# A nanobody against an Rrf2 family regulator

The target is an Rrf2 family transcriptional regulator from Chloroflexota: MHVPIKVDYAVRALVDISMNSPTGGFVRAADTAERTSIPKAYLAQVLHSLRKAGFVTSTRGPNGGHALALEASSIKLSQIMALLDTSDSLVQCLGDSQSCCQLPSCAQRYVWQNVEQAVYGVLDAVSIADLSRQTLSIRPDAAATYSARKVATG

The starting binder is a nanobody (VHH): QVQLQESGGGLVQAGGSLRLSCAASGSSISNLPSGWYRQAPGKQRELLASIGARGILVYADSVKDRFTISRDNAKNTVYLQINSLKPEDTAVYYCNSLETDDGEITTAYWGQGTQVTVSS

The site is largely helical. It takes in the target's Gln45 to Phe55, Leu68 to Glu71 and Lys76 to Asp88, along with Lys6, Glu116, Tyr120 and Asp124. The nanobody meets it mainly through CDR2, CDR3 and the framework. Numbering runs sequentially along each chain and follows no antibody scheme.

All structures and binding effects here are computed, and none is measured. Each trial makes one change to the parent, the best design up to that point.

## CDR2 beside target Ser78 and Gln79

Trial 1 puts histidine in place of the binder's Val58, which rests against target Ser78 and Gln79. With histidine there, predicted binding is far weaker than for the parent. The variant finds no reliable binding arrangement, so its contacts are unknown. A larger, more polar side chain may fit poorly where the compact valine sits.

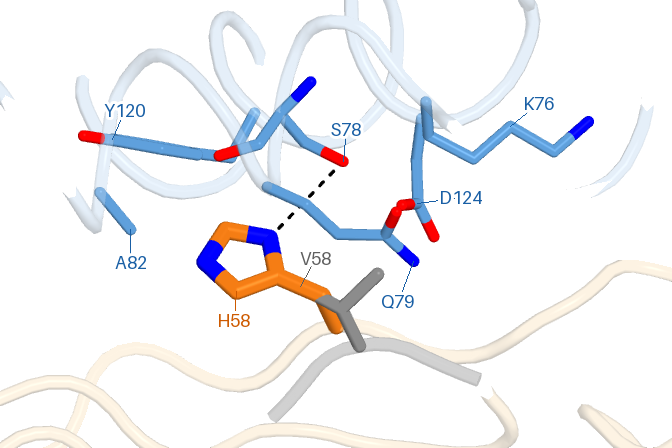
Histidine in place of Val58 near target Ser78, Gln79 and Tyr120, with the old side chain gray, the new one orange and target residues blue. Only one of the repeated predictions is pictured each time, with dashes for its possible hydrogen bonds; the description keeps to bonds found in a majority of the models.

Trial 2 tries arginine in place of the same Val58. Once this change is made, the binder is predicted to hold the target more loosely. Arginine keeps Ser78, gives up Gln79 and reaches Tyr120 and Asp124. It forms a salt bridge with Asp124 while the binder's Lys64 loses its own, so the new charge pair probably just replaces an existing one, at the cost of valine's fit. Val58 stays.

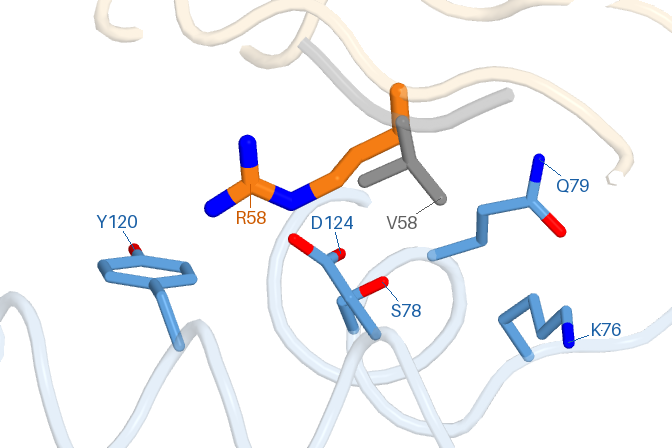
Arginine in place of Val58, with target Ser78, Gln79, Tyr120 and Asp124.

## CDR3 around target Ala53 and Lys6

Trial 3 puts aspartate in place of the binder's Asn96, which only grazes target Ala53. In predicted binding, this is a step backward from the parent. Aspartate makes the same faint contact. Elsewhere, binder Arg54 and Val58 gain contacts with target Tyr120 and Lys76, but Lys64 loses its salt bridge and Ile105 loses its hold on target Leu84 and its backbone hydrogen bond to Ser49. A charge with no partner may be the cost, though the local contacts do not establish that.

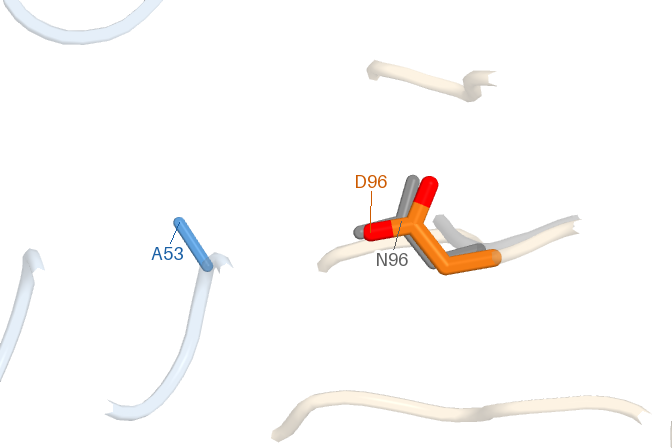
Aspartate in place of Asn96, beside target Ala53.

Trial 4 puts lysine in place of the binder's Leu98, which lies against target Ala53 and Leu83. With lysine in place, predicted binding falls far below the parent's. No dependable model of the complex emerges. The likely difficulty is that these two nonpolar neighbours offer a charge nothing in return for the water it sheds.

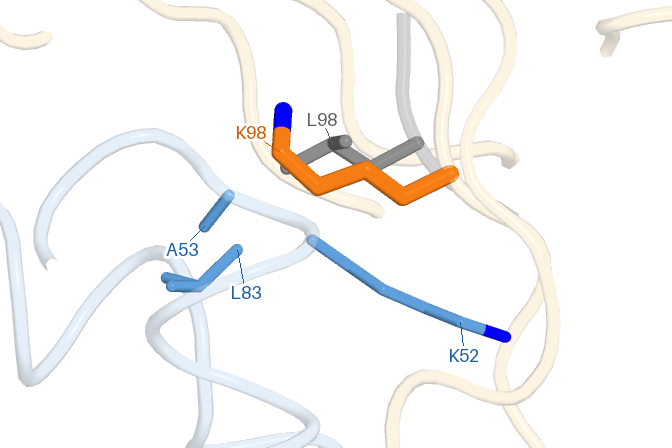
Lysine in place of Leu98, with target Lys52, Ala53 and Leu83.

Trial 5 tries phenylalanine in place of the same Leu98. This variant is expected to bind more loosely than the parent. The ring touches both Ala53 and Leu83, and binder Glu104 gains a salt bridge with target Lys6, so the contacts do not explain the loss. Leucine's size and shape may matter as well as its nonpolar character, and it stays.

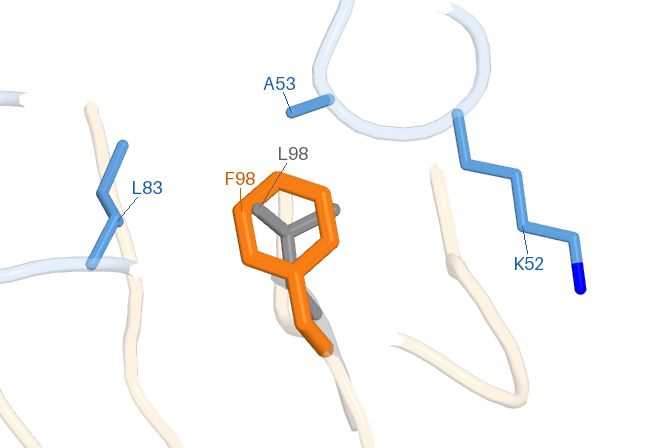
Phenylalanine in place of Leu98, with target Lys52, Ala53 and Leu83.

Trial 6 puts arginine in place of the binder's Gly103, which just brushes target Lys6, Leu84 and Thr86. For predicted binding, this is neither a gain nor a loss. Arginine lies against Pro4, Lys6 and Leu84 and forms a salt bridge with Asp88. The cost of ordering a long side chain, close to the positive Lys6, may cancel these additions. The parent keeps glycine.

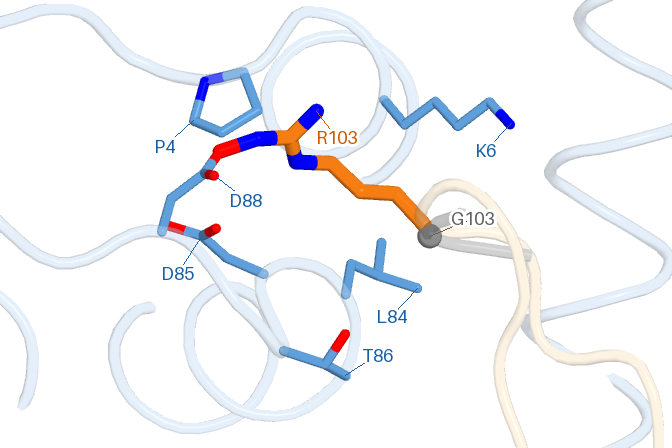
Arginine in place of Gly103, with target Pro4, Lys6, Leu84 and Asp88.

Trial 7 puts aspartate in place of the binder's Glu104, which rests on target Gln45. With aspartate in place, modelled binding is stronger than for the parent. The shorter acid stays against Gln45, hydrogen bonds to it and forms a salt bridge with Lys6, although binder Ile105 slips off target Leu84. In this parent, it seems to hold its charge where both partners can reach it. Asp104 is carried forward.

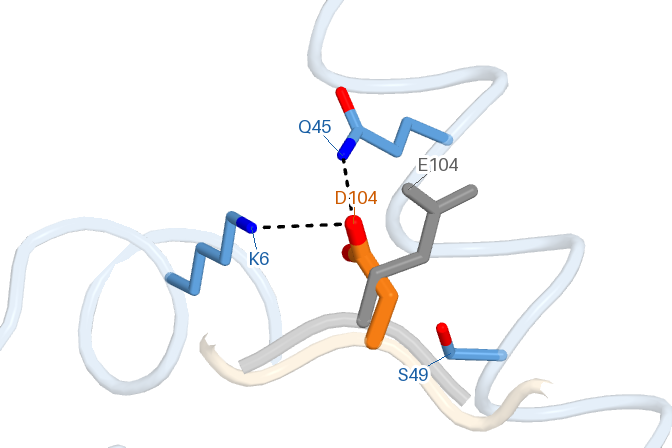
Aspartate in place of Glu104, with target Lys6, Gln45 and Ser49.

## CDR2 and CDR1 along target Gln79 to Asp88

Trial 8 puts leucine in place of the binder's Arg54. In the current parent, this arginine forms salt bridges with target Asp85 and Glu116, hydrogen bonds to the Ser87 backbone and touches Asp88. With leucine substituted, the binder is predicted to bind far more loosely, and it cannot be placed on the target with confidence. Leucine offers neither charge nor side-chain hydrogen bonds to this acidic patch, which suggests that Arg54 is an anchor.

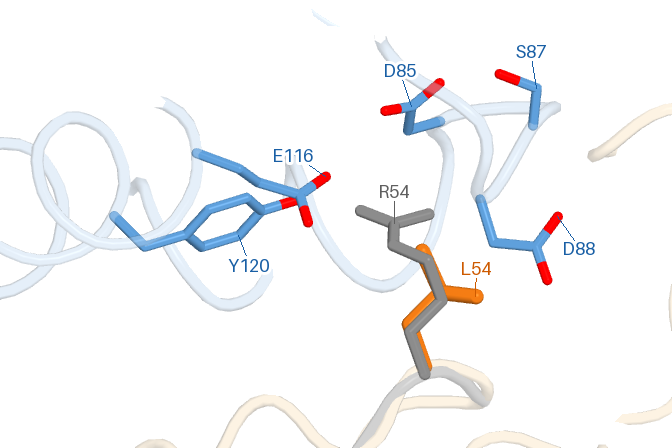
Leucine in place of Arg54, with the variant laid onto the parent's pose near target Asp85, Ser87, Asp88 and Glu116.

Trial 9 puts isoleucine in place of the binder's Ser50, which hardly reaches target Gln79. In predicted binding, this improves on the parent. Isoleucine packs against Gln79 and Leu83, probably filling space that serine leaves open beside a nonpolar side chain. Binder Ile105 shifts from target Leu83 to Leu84, and binder Gln44 and Gly103 gain hydrogen bonds involving backbone atoms, with target Glu71 and Thr86 respectively. Ile50 joins Asp104 in the parent.

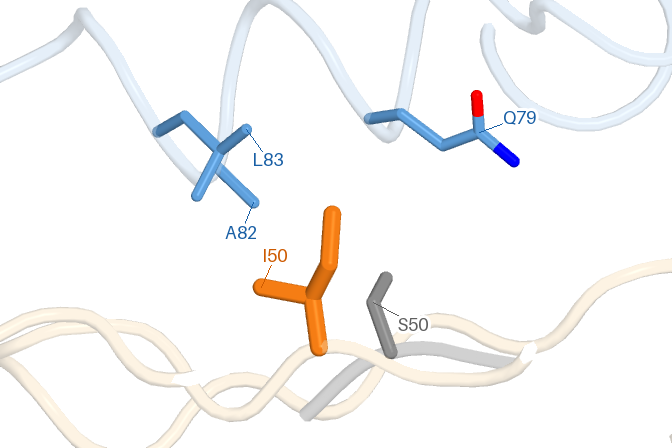
Isoleucine in place of Ser50, with target Gln79, Ala82 and Leu83.

Trial 10 puts arginine in place of the binder's Pro33, a CDR1 residue in only light contact with target Ala82 and Leu83. With arginine in place, computed binding is stronger than for the parent. It hydrogen bonds to the backbones of Ala82, Leu83 and Asp85, bonds to Ser87 and lies against Leu83. A helix ends here, and the free carbonyls at such an end suit a positive hydrogen-bond donor, which likely explains the gain.

Nearby, the binder's Ala53 forms a backbone-to-backbone hydrogen bond with target Ala82. Binder Arg54 moves its bond from the target's Ser87 backbone to that of Thr86, and binder Gly103 loses its bond there. Arg33 is carried forward.

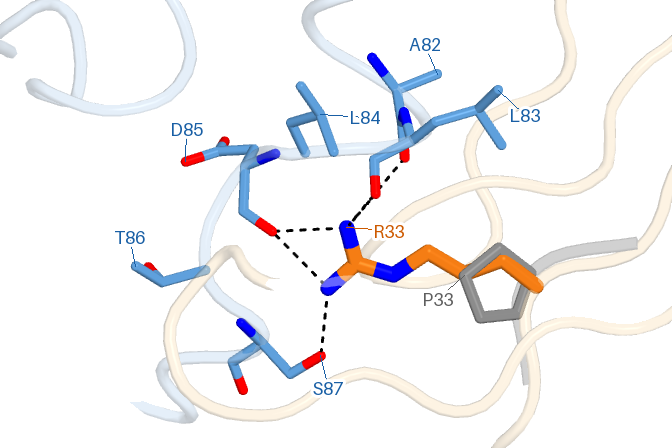
Arginine in place of Pro33, with target Ala82, Leu83, Asp85 and Ser87.

Trial 11 puts glutamine in place of the binder's Val58, which now touches target Tyr120 as well as Ser78 and Gln79. The variant is predicted to bind far more loosely than the parent. Glutamine keeps Ser78 and Gln79 but loses Tyr120. The backbone bond from binder Ala53 to target Ala82 also goes, as do the contacts of binder Gln44 with the target Ala69 backbone and binder Ile56 with Glu116. As with histidine and arginine, a longer polar side chain appears to spoil a close fit.

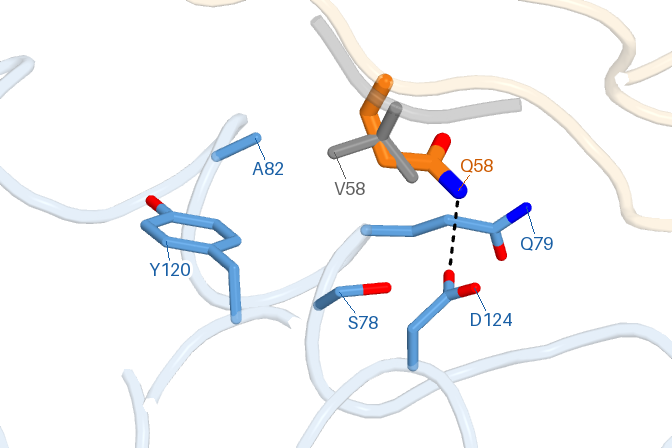
Glutamine in place of Val58, with target Ser78, Gln79, Ala82 and Tyr120.

## The surface around target Leu83 and Leu84

Trial 12 puts valine in place of the binder's Ile105, which lies against target Ser49, Lys52 and Leu84 and makes a backbone hydrogen bond to Ser49. Predicted binding neither gains nor loses. Valine keeps everything except Leu84, suggesting that this one contact adds little. The parent retains isoleucine.

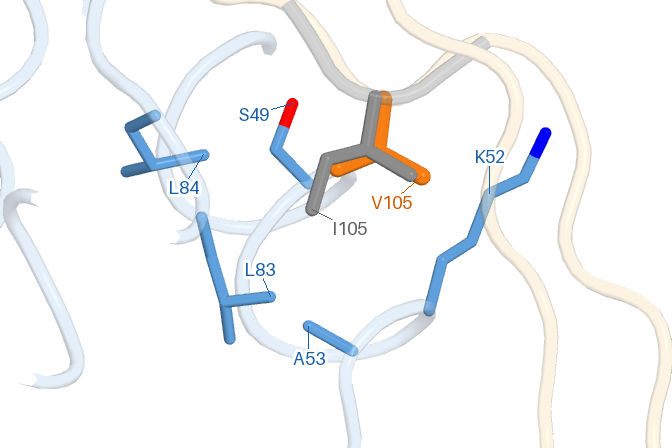
Valine in place of Ile105, with target Ser49, Lys52 and Leu84.

Trial 13 puts glutamate in place of the binder's Ile50, which packs against target Gln79 and Leu83. With glutamate in place, modelled binding is far weaker than for the parent. It touches only Ala82 and finds no positive partner. The bonds from binder Ala53 and Arg54 to the target backbone at Ala82 and Thr86 disappear, and binder Ile105 shifts back to Leu83. Taken with serine, this points to a position that prefers nonpolar bulk and is costly for a charge.

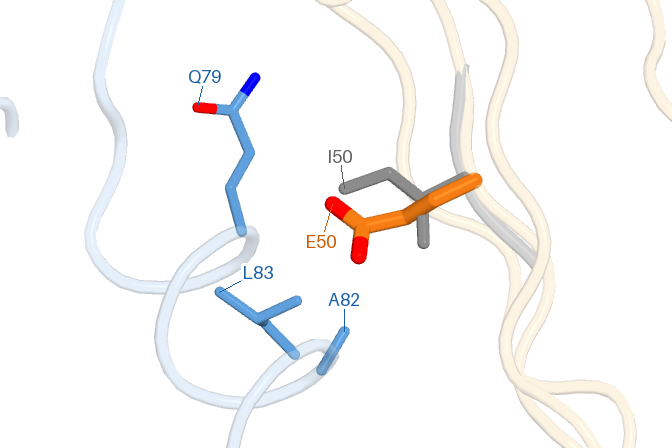
Glutamate in place of Ile50, with target Gln79, Ala82 and Leu83.

## Contacts near target Lys6, Asp124, Ala82 and Lys52

Trial 14 restores glutamate in place of the binder's Asp104, which in this parent touches target Lys6 and forms a salt bridge with it. The variant is expected to bind much as before. Glutamate exchanges Lys6 for packing and a hydrogen bond with Gln45. Here each acid engages one partner, whereas aspartate engaged both in trial 7, so its advantage may depend on the surrounding design. Asp104 stays.

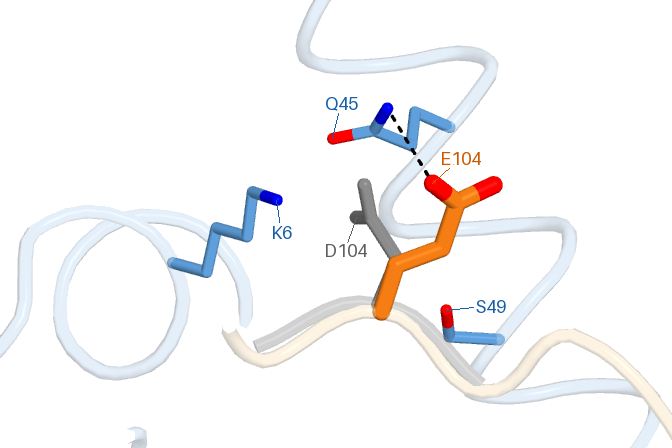
Glutamate in place of Asp104, with target Lys6, Gln45 and Ser49.

Trial 15 puts lysine in place of the binder's Tyr59, a CDR2 residue that scarcely meets target Asp124. In predicted binding, this is a large step backward. Lysine remains just as marginal and makes no salt bridge. Binder Arg33 and Arg54 gain contacts with target Asp88, and Leu57 with Ala82, but binder Gln44 loses target Ala69 and the backbone bond to Ala82 breaks. Direct contacts do not account for the loss; tyrosine may support the nanobody's own structure.

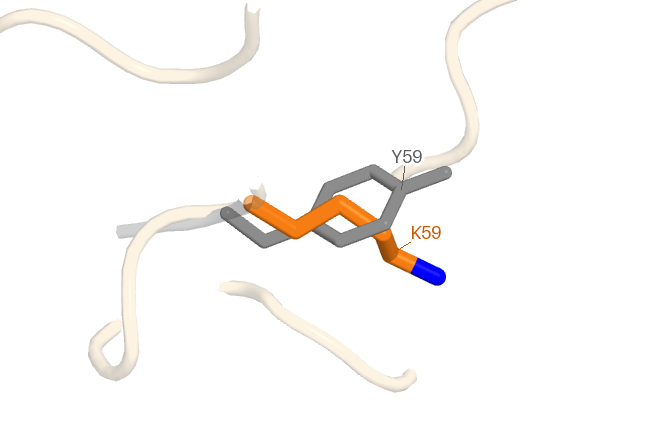
Lysine in place of Tyr59, with no target residue close enough to be drawn.

Trial 16 puts leucine in place of the binder's Gly52, which makes only glancing contact with target Ala82. With leucine in place, predicted binding is far weaker than for the parent. Leucine and binder Ile50 both now press on Ala82, but binder Ala53 and Arg54 lose their bonds to the target backbone, and Gln44 stops packing against target Glu71. Glycine probably lets CDR2 approach closely or adopt a shape that leucine disfavors.

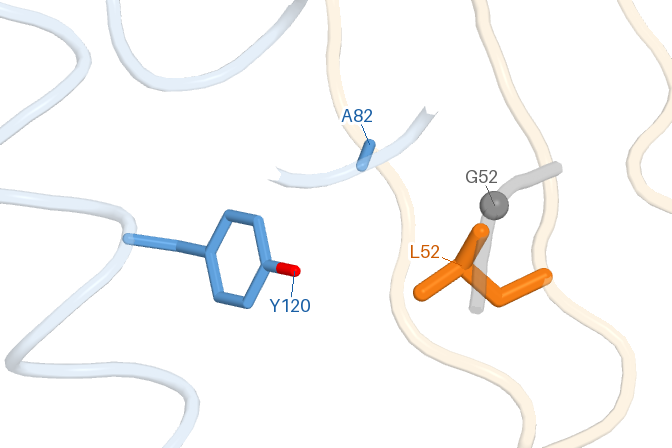
Leucine in place of Gly52, with target Ala82 and Tyr120.

Trial 17 puts glutamate in place of the binder's Thr106, which now only skims target Lys52. The variant is predicted to bind about as well as the parent. Glutamate also skims Lys52 and forms no salt bridge, presumably because it stays mostly in solvent. Threonine is retained.

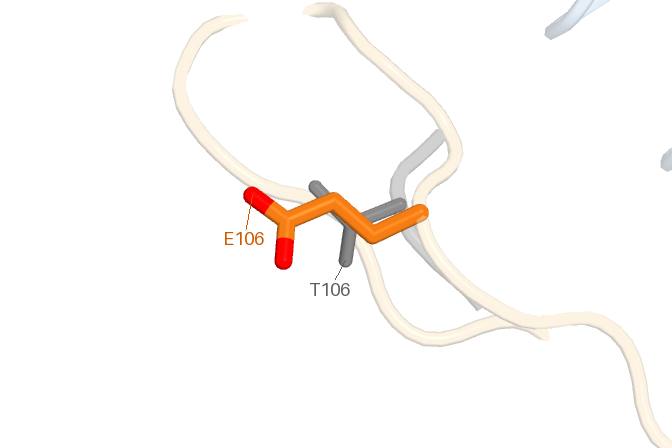
Glutamate in place of Thr106, with no target residue near enough to appear.

## The whole interface

The best design comes from trial 10 and carries Arg33, Ile50 and Asp104. It is predicted to bind far better than the starting nanobody, and its interface is modelled with confidence.

Its sequence is: QVQLQESGGGLVQAGGSLRLSCAASGSSISNLRSGWYRQAPGKQRELLAIIGARGILVYADSVKDRFTISRDNAKNTVYLQINSLKPEDTAVYYCNSLETDDGDITTAYWGQGTQVTVSS

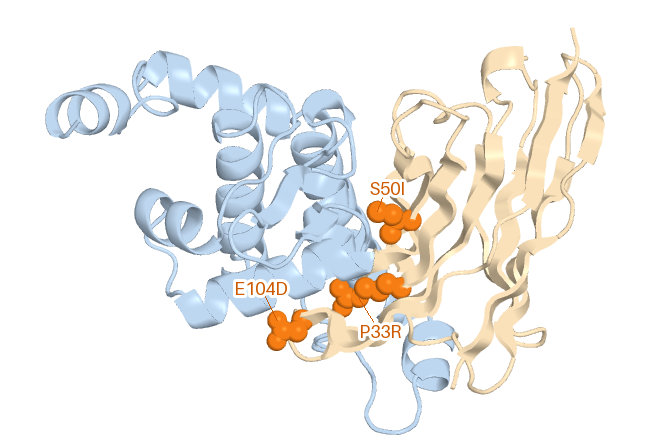
The final complex, with the target pale blue, the binder pale orange and the side chains that differ from the start shown as orange spheres.

The predictions favor positive hydrogen-bond donors around the target's Ala82 to Asp88. Binder Arg33 engages the backbone at the helix end, while Arg54 pairs with Asp85 and Glu116. Beside them, the predictions favor aliphatic side chains of fitting size: Ile50 against target Gln79 and Leu83, Val58 against Ser78, Gln79 and Tyr120, and Leu98 against Ala53. Binder Gly52 and Tyr59 are worth keeping despite their slight contact.

Binder positions 103 to 106 appear more forgiving. Either acid serves at 104 in the final design, and isoleucine or valine at 105. The framework also contributes, with binder Tyr37, Gln44 and Trp110 bonding to the target backbone and Asp61 and Lys64 pairing with target Lys76 and Asp124, though no trial changes these residues.

The predictions argue against an acid at binder position 50 or 96, lysine or phenylalanine at 98, long polar side chains at 58, bulk at 52 and loss of the arginine at 54. They also caution against judging a change by its new salt bridge alone, since the one at 103 brings no predicted gain and the one at 58 comes with a predicted loss.